# Mutating a minibinder against a TfoX/Sxy family protein

The target was a TfoX/Sxy family protein from Saprospirales.

Target sequence: MKENDAILAERIGDALMSKNIGYDHKRMFGGHCFMVDDKMLMGTYQGGLMVRVDPDTMDDLLKKKGVKPMIHGGKTMKAFLMVEAGLVVGDSDLEFWIDRCMDFNPRAKSSKK

Starting binder sequence: MDKEFLEIIEYIIRYLDEGEVDFDDVFEKFFWFLMKASQHKALDDAVSKELENAFEELLKSDKKLEDLIKFFKNFLKKEHKEFKKKLKQ

The predicted pose of the binder on its target:
């Protein structure tokens, strides 16, 4: 059951709204996807987060227990991390990850509509 | 009728053809496509889910980046044709 994902997604939406940040949201791939300025910001998956962050900060972020690179077909994604549920229990924990994503978002490659 | 969605499809095809794209790029554009398709009500839920499953299976495999690009472009060309046909009706 993905009840924890729905709750986490609501927390993300509330935090973005409280910051007056416009976003798009859609359930995808068994989780939730959030986009800001037509760029992927972050999402939920299996109770944790998928986050898009500055590649230059990846090595430091990966030092945190419960942070893992995204790997598909043996290939490591350059700007995406998986963050386990235990690292986002408190609101300040979630705010940390939102802040990392928002810091990178202006420099991230645009999806351009 | 929503010409914007056709332009989005055309843009993604050009992007995949013209750029030095990596897995991050293809991954991002795929999510963006699904987001836009939902906003424009251009795909029904069953088709969207089938596409997600097919893309996820390709990501798990040892397929090359060019195979992912080929899959995505083939799907986009099919949808462009079908959506364009619906606009004329």
């Amino acid at each position: 059951m993905k009840e924890n994902d729905a709750i986490l997604a609501e927390r993300i939406g509330d935090a973005l709204m409280s910051k007056n940040i416009g976003y798009d949201h859609k359930r995808m791939f068994g989780g939730h996807c959030f986009m800001v300025d037509d760029k992927m910001l972050m999402g939920t998956y299996q109770g944790g987060l998928m986050v898009r962050v500055d590649p230059d900060t990846m090595d430091d972020l990966l030092k945190k227990k419960g942070v893992k690179p995204m790997i598909h077909g043996g290939k490591t994604m350059k700007a995406f991390l998986m963050v386990e549920a235990g690292l986002v229990v408190g609101d300040s924990d979630l705010e940390f990850w939102i802040d990392r994503c928002m810091d990178f978002n202006p420099r991230a490659k645009s999806s351009k509509k | 009728m929503d010409k914007e969605f056709l332009e989005i499809i055309e843009y993604i095809i050009r992007y995949l053809d013209e750029g030095e794209v990596d897995f991050d790029d293809v991954f991002e554009k795929f999510f963006w496509f699904l987001m836009k398709a939902s906003q424009h009500k251009a795909l029904d839920d069953a088709v969207s889910k089938e596409l997600e499953n097919a893309f996820e299976e390709l990501l798990k495999s040892d397929k090359k980046l060019e195979d992912l690009i080929k899959f995505f472009k083939n799907f986009l060309k099919k949808e462009h044709k079908e959506f364009k046909k619906k606009l004329k009706q």

Every structure and outcome below reflects a computed prediction of the interface, not a laboratory measurement.

## 1. Binder positions 28 and 29

Glutamate 28 to glutamine with lysine 29 to histidine was flagged for a predicted affinity gain. In the binder's second helix, Glu28 had formed a salt bridge with target Arg52. Gln28 hydrogen-bonded to that arginine instead, kept the bonds to target Ser111 and the Met40 backbone, and added one to the Asp38 backbone. An amide can donate as well as accept hydrogen bonds, which may have suited this site. His29 stayed against target Ser111 but lacked the lysine's bond to the Ser110 backbone. Both mutations were carried forward as the running best, their separate contributions unknown.

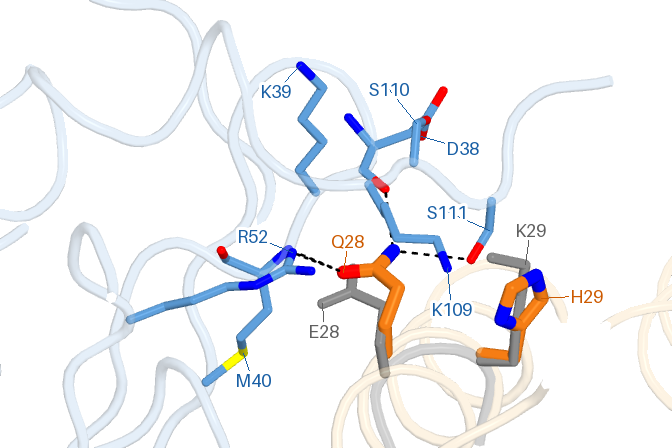
Glutamate 28 to glutamine and lysine 29 to histidine, with old side chains gray, new ones orange, and target residues including Asp38, Arg52 and Ser111 blue. The close-ups each come from a single predicted structure, whose polar contacts are dashed; the text follows the consensus of the predictions, so the two can differ.

## 2. Binder positions 11, 39 and 56

For tyrosine 11 to asparagine, glutamine 39 to tyrosine and glutamate 56 to tryptophan, the predicted call was worse than the running best. Asn11, in the first helix, gave up the tyrosine's packing against target Ser111 and Lys112. Tyr39, in the second, lost the hydrogen bond to target Asp24. Trp56, in the third, still met target Phe29, but found no new partner to offset these losses.

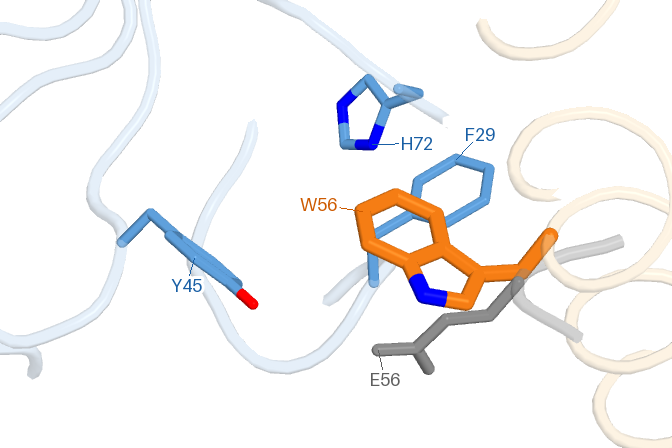
Glutamate 56 to tryptophan, with target Phe29, Tyr45 and His72.

## 3. Binder positions 32 and 52

With tryptophan 32 to arginine and glutamate 52 to isoleucine swapped in, the binder ended up much weaker in the prediction. Arg32, in the second helix, formed a salt bridge with target Asp38 and still touched Met35, though it was perhaps a poor substitute for a broad aromatic ring. Ile52, in the third, packed against target Met28 and Phe29 but lost the glutamate's hydrogen bond to the Phe29 backbone.

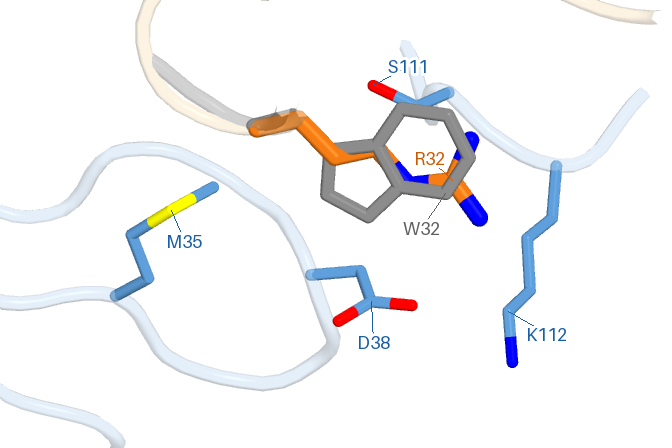
Tryptophan 32 to arginine, with target Met35, Asp38, Ser111 and Lys112.

## 4. Binder positions 24, 27 and 39

The variant combining aspartate 24 to arginine, phenylalanine 27 to tyrosine and glutamine 39 to lysine seemed, as modelled, to bind far less strongly than the running best. It could not be placed reliably, so its contacts were unknown. In the second helix, binder Asp24 had hydrogen-bonded to the backbone of target Lys78 and Ala79, while binder Phe27 had rested on target Met70, His72 and Met77. Reversing the charge beside Lys78 was one plausible cause.

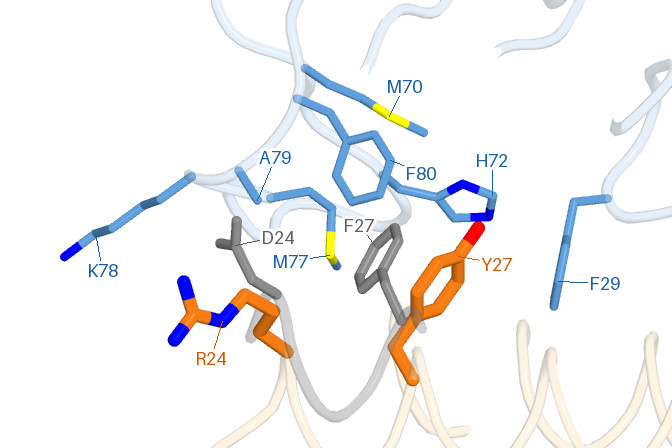
Phenylalanine 27 to tyrosine and aspartate 24 to arginine, with target residues including Met70, His72, Met77 and Lys78.

## 5. Binder positions 24 and 32

Here aspartate 24 to alanine and tryptophan 32 to tyrosine were examined. Predicted binding was greatly diminished. Ala24 touched only target Phe80, without the aspartate's backbone hydrogen bonds, and nearby binder Asp22 lost its salt bridge to target Lys78. Tyr32 preserved the tryptophan's packing but not its hydrogen bond to target Asp38. Either site could have contributed.

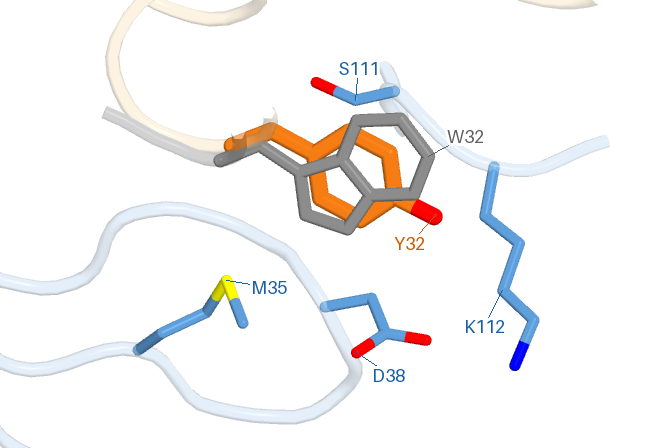
Tryptophan 32 to tyrosine, with target Met35, Asp38, Ser111 and Lys112.

## 6. Binder positions 11 and 64

After tyrosine 11 to glutamine and lysine 64 to serine, predicted binding was about unchanged, and the running best stayed. Gln11 only grazed target Ser111 and Lys113, while loop position 64 had no lasting contact before or after. The tyrosine's packing against the target's tail therefore appeared dispensable.

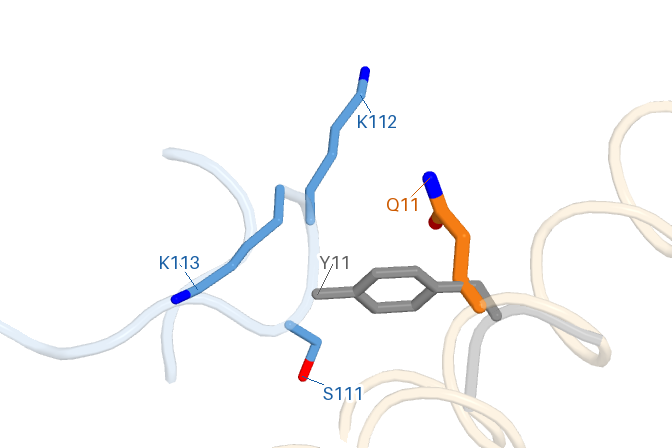
Tyrosine 11 to glutamine, with target Ser111, Lys112 and Lys113.

## 7. Binder positions 25 and 55

Aspartate 25 to glutamate with phenylalanine 55 to leucine was flagged for a predicted affinity loss. Asp25, in the second helix, had formed a salt bridge with target Lys109, which the longer glutamate merely brushed despite its identical charge. Leu55, in the third helix, still met target Phe29, but binder Phe30 no longer did. Poorer charge placement or a looser fit around that ring may have been responsible.

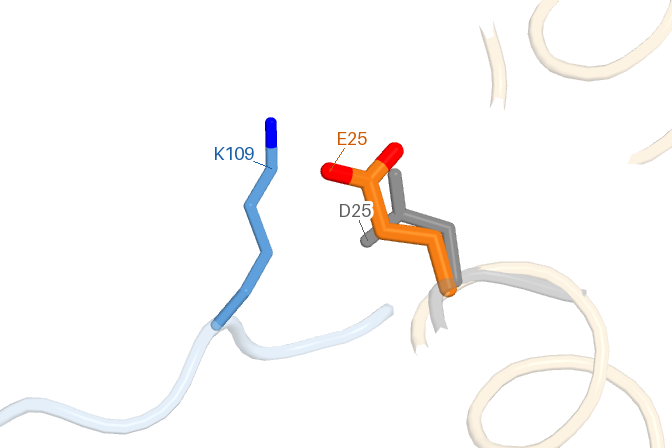
Aspartate 25 to glutamate, with target Lys109.

## 8. Binder positions 11, 30 and 52

For tyrosine 11 to lysine, phenylalanine 30 to valine and glutamate 52 to isoleucine, the computed call was worse. Lys11 scarcely reached the target's tail, which was itself rich in lysine. Val30, in the second helix, offered target Phe29 a smaller side chain, and Ile52 again lacked the hydrogen bond to that residue's backbone. The repeated loss suggested that this bond mattered, without isolating it.

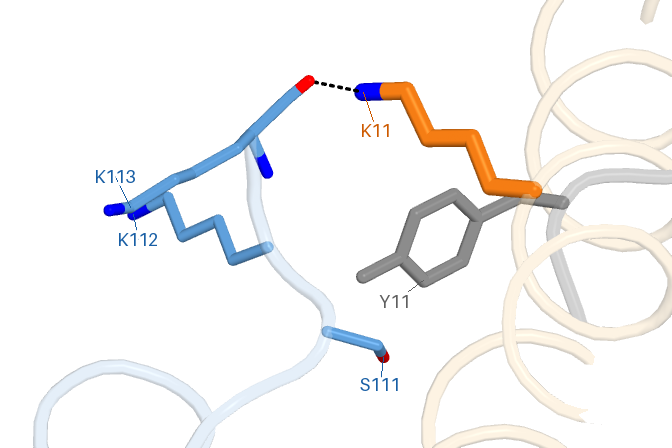
Tyrosine 11 to lysine, with target Ser111, Lys112 and Lys113.

## 9. Binder positions 20 and 22

Swapping in glutamate 20 to aspartate and aspartate 22 to asparagine gave a binder predicted to be weaker. Both lay in the loop before the second helix, where position 20 had no stable target contact in either form. Asn22 remained against target Lys78 but, being neutral, could not keep the salt bridge. That missing charge was the likelier explanation.

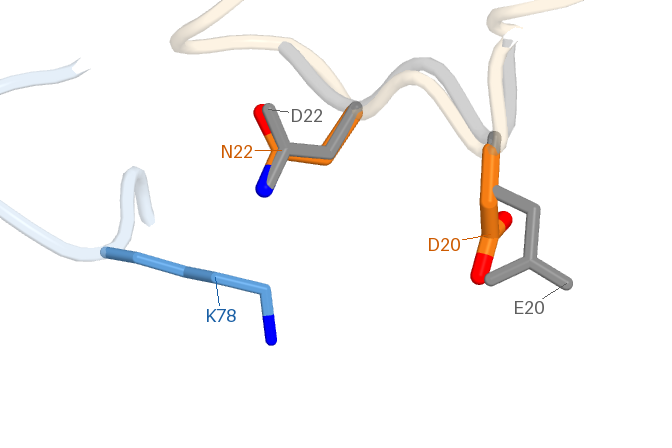
Aspartate 22 to asparagine and glutamate 20 to aspartate, with target Lys78.

## 10. Binder positions 27, 28 and 56

The variant with phenylalanine 27 to arginine, glutamine 28 to methionine and glutamate 56 to aspartate seemed, in the prediction, to bind far less strongly than the running best. No dependable arrangement emerged, so only the old contacts offered clues. Arginine brought a charge to a position that had faced target Met70 and Met77, and methionine could not reproduce the amide hydrogen bonds of binder Gln28. Aspartate shortened the side chain beside target Phe29.

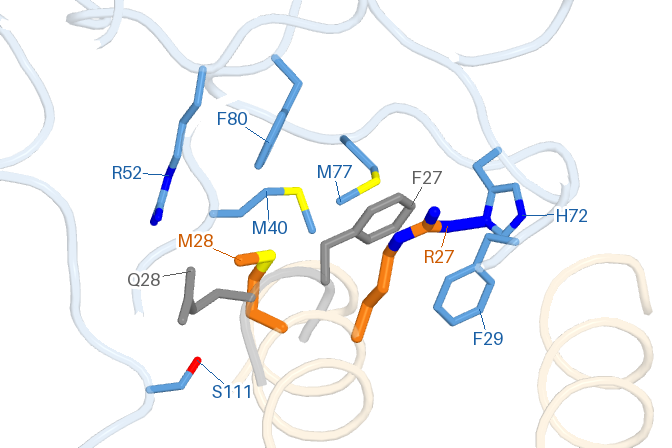
Glutamine 28 to methionine and phenylalanine 27 to arginine, with target residues including Met40, Arg52, His72 and Met77.

## 11. Binder positions 11, 24 and 52

Here tyrosine 11 to phenylalanine, aspartate 24 to serine and glutamate 52 to arginine were examined. Modelled binding was sharply diminished, and the binder's placement was too uncertain for contacts to be read. Binder Asp24 and Glu52 had both hydrogen-bonded to the target's backbone, on separate loops. Removing these carboxylates together probably mattered more than removing the hydroxyl at position 11.

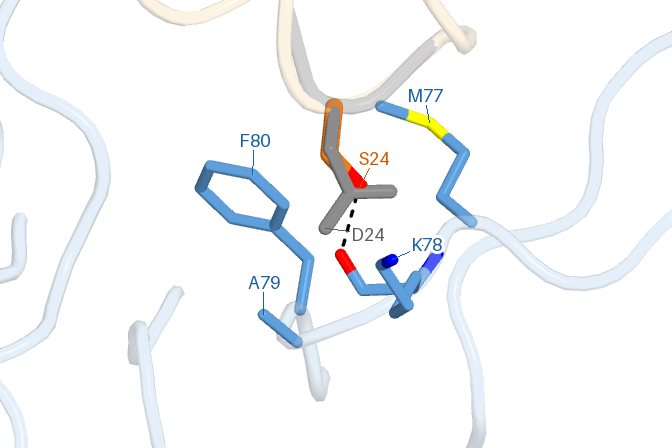
Aspartate 24 to serine, with target Met77, Lys78, Ala79 and Phe80.

## 12. Binder positions 28 and 52

After glutamine 28 to histidine and glutamate 52 to glutamine, predicted binding was reduced. His28 kept the hydrogen bond to target Ser111 but lost those to Arg52 and the backbones of Asp38 and Met40. Gln52 preserved the glutamate's contacts with target Phe29. The contacts thus pointed to a rigid ring fitting less well than an amide at 28, although the lost charge at 52 could also have counted.

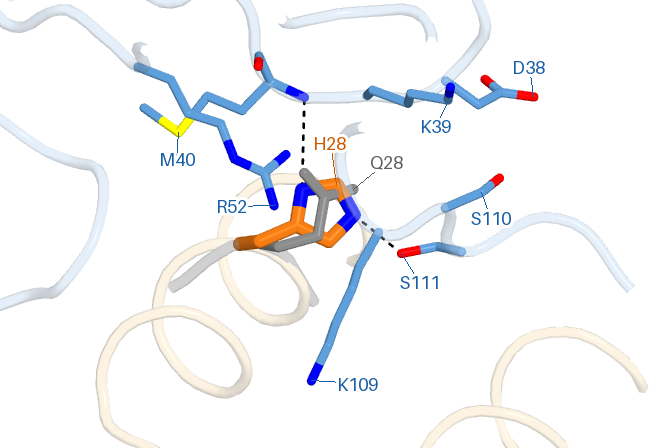
Glutamine 28 to histidine, with target residues including Asp38, Met40, Arg52 and Ser111.

## 13. Binder positions 11, 27 and 32

Tyrosine 11 to histidine, phenylalanine 27 to methionine and tryptophan 32 to tyrosine were together flagged as making little difference to predicted affinity, and were not kept. His11 gained hydrogen bonds to the backbone of target Ser111 and Lys112. Binder Met27 retained only target Met77, and Tyr32 lost target Met35 and the bond to Asp38. Gains and losses may have cancelled. Tolerance of Tyr32 here suggested that Ala24 had been the larger problem in variant 5.

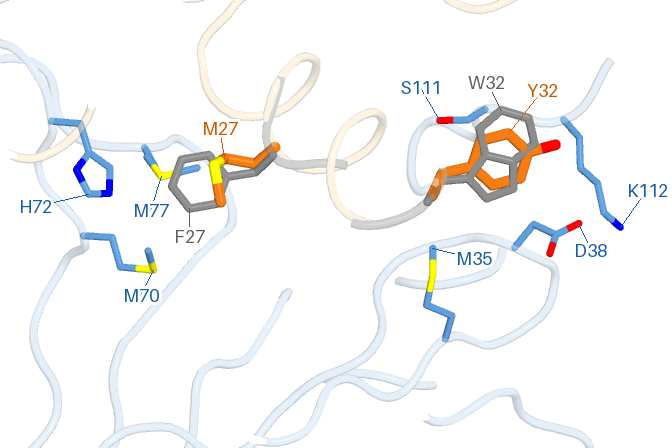
Tryptophan 32 to tyrosine and phenylalanine 27 to methionine, with target residues including Met35, Asp38, Met70 and Met77.

## 14. Binder positions 22 and 25

For aspartate 22 to tyrosine and aspartate 25 to alanine, the predicted call was far worse. The variant had no trustworthy position on the target. The aspartates had paired with target Lys78 and Lys109, respectively, and neither replacement could form a salt bridge. Alongside variants 7 and 9, this suggested that the acidic patch helped to seat the binder.

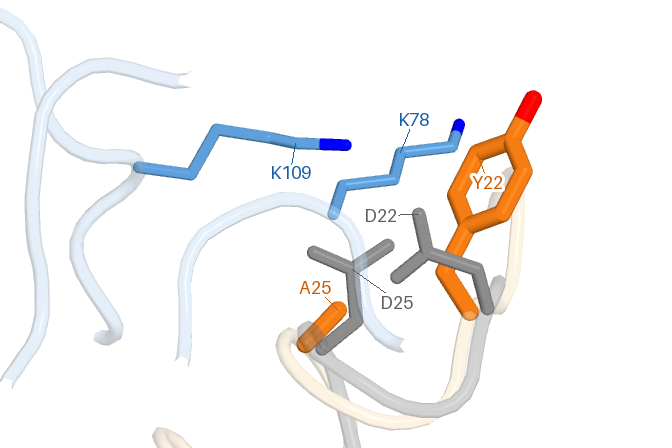
Aspartate 22 to tyrosine and aspartate 25 to alanine, laid onto the earlier design's pose, with target Lys78 and Lys109.

## 15. Binder positions 20, 24 and 30

With glutamate 20 to leucine, aspartate 24 to tyrosine and phenylalanine 30 to tyrosine swapped in, the binder was expected to end up much weaker. The modelled complex was too uncertain to explain why. A bulky tyrosine probably could not replace binder Asp24 against the backbone of target Lys78 and Ala79, though the new hydroxyl near target Phe29 or the loop mutation might also have hurt.

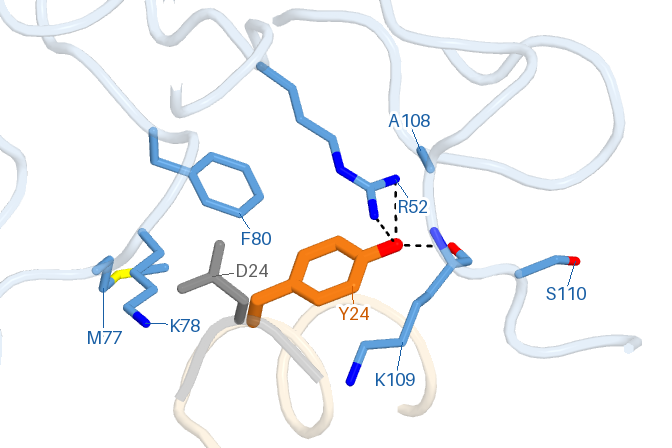
Aspartate 24 to tyrosine, with target residues including Arg52, Met77, Lys78 and Phe80.

## 16. Binder positions 11, 23 and 56

The variant with tyrosine 11 to histidine, phenylalanine 23 to tyrosine and glutamate 56 to methionine seemed, as modelled, to bind more strongly than the running best. His11 added a hydrogen bond to the backbone of target Ser111 and packed against Lys113. Tyr23, early in the second helix, kept the phenylalanine's contacts with target His72, Lys75 and Met77. Met56 replaced a charge beside target Phe29 with a flexible nonpolar chain, plausibly a better partner for that ring. The contacts changed too little to assign credit, and all three mutations entered the new running best.

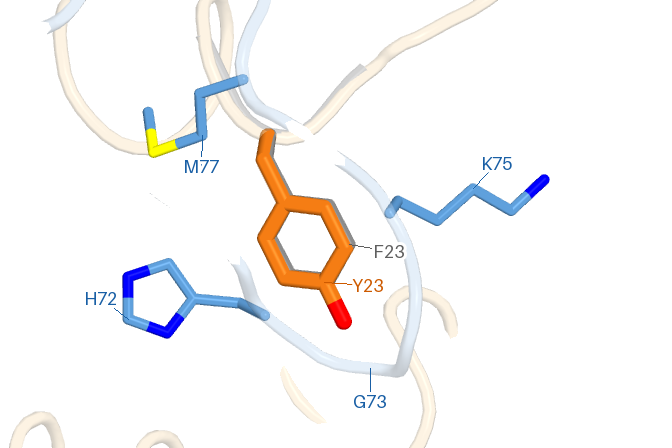
Phenylalanine 23 to tyrosine, with target His72, Gly73, Lys75 and Met77.

## 17. Binder positions 24 and 31

Here aspartate 24 to alanine and phenylalanine 31 to tyrosine were examined. Predicted binding was greatly diminished relative to the new running best. Ala24 kept its packing but lost the backbone hydrogen bonds, and the salt bridge from binder Asp22 to target Lys78 disappeared. Phe31, in the second helix, had nestled among target Met28, Phe29, Cys33, Met40 and Met50. Tyr31 exchanged target Met50 for Met35 and brought a hydroxyl into this nonpolar patch, possibly at further cost.

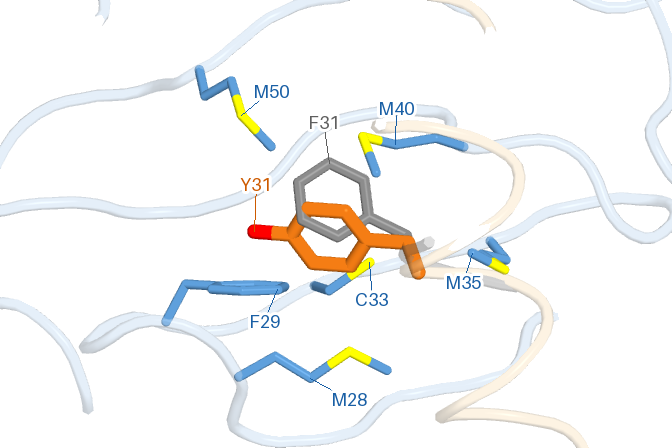
Phenylalanine 31 to tyrosine, with target Met28, Phe29, Cys33, Met35, Met40 and Met50.

## 18. Binder positions 34 and 39

After leucine 34 to lysine and glutamine 39 to methionine, computed binding was sharply reduced. Leu34, in the second helix, had covered target Met28 and Phe29. Lysine kept only Met28 and placed a charge beside this hydrophobic surface. Met39 touched target Asp24 without the glutamine's hydrogen bond. Each mutation apparently mismatched the polarity of its surroundings.

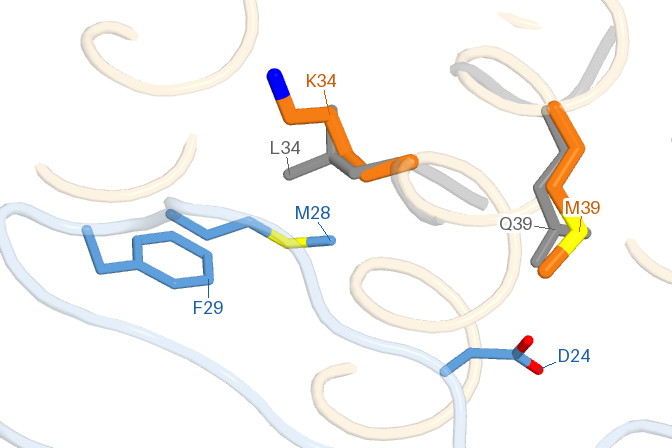
Leucine 34 to lysine and glutamine 39 to methionine, with target Asp24, Met28 and Phe29.

## 19. Binder positions 24, 32 and 55

Aspartate 24 to alanine, tryptophan 32 to tyrosine and phenylalanine 55 to tyrosine were flagged for a predicted affinity loss. Ala24 again lacked the bonds to the backbone of target Lys78 and Ala79, binder Asp22 lost its salt bridge, and Tyr32 made no hydrogen bond to target Asp38. Tyr55 kept target Phe29 and also reached His72, but the extra packing apparently did not make up for the polar losses.

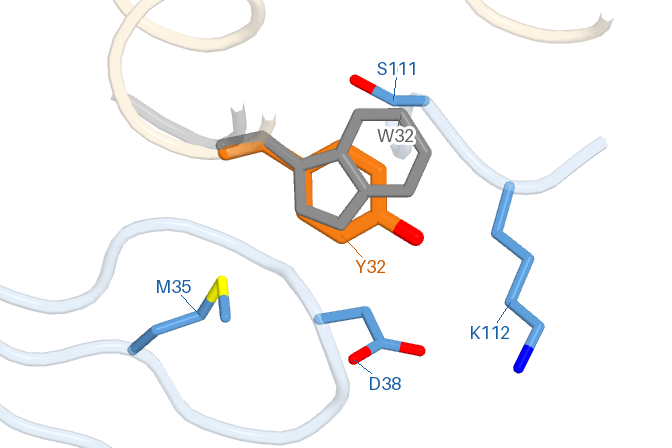
Tryptophan 32 to tyrosine, with target Met35, Asp38, Ser111 and Lys112.

## The overall best design

Variant 16 was the overall best, with a confidently modelled interface and better predicted binding than the start. It carried glutamate 28 to glutamine and lysine 29 to histidine from variant 1, plus tyrosine 11 to histidine, phenylalanine 23 to tyrosine and glutamate 56 to methionine.

Final binder sequence: MDKEFLEIIEHIIRYLDEGEVDYDDVFQHFFWFLMKASQHKALDDAVSKELENAFMELLKSDKKLEDLIKFFKNFLKKEHKEFKKKLKQ

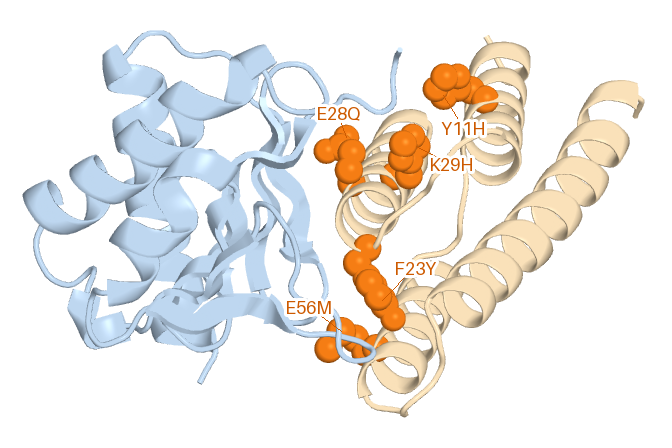
The whole final complex, with the target pale blue, the binder pale orange and side chains that differ from the start as orange spheres.

## What the predictions favored

Because mutations always came in groups, preferences at single positions remained inferences. The binder's second helix carried most of the interface. Around its start, the predictions favored aspartates at 22 and 25 for target Lys78 and Lys109, and especially at 24 for the backbone of Lys78 and Ala79. They also favored glutamine at 28 for target Arg52 and the nearby backbone, glutamine at 39 for target Asp24, and glutamate at 52 for the backbone of target Phe29.

Around target Phe29 and the neighboring methionines, they favored nonpolar binder side chains: Phe30, Phe31, Leu34, Phe55 and possibly Met56. Binder Phe27 and Trp32 could give way to methionine and tyrosine, at least alongside His11. Position 11 was comparatively permissive, with histidine able to bond to the target's tail.

The changes to avoid, according to the predictions, were removing or lengthening the aspartates, placing positive charges at 27, 32 or 34, and trading well-placed hydrogen bonds at 24, 28, 39 or 52 for packing alone.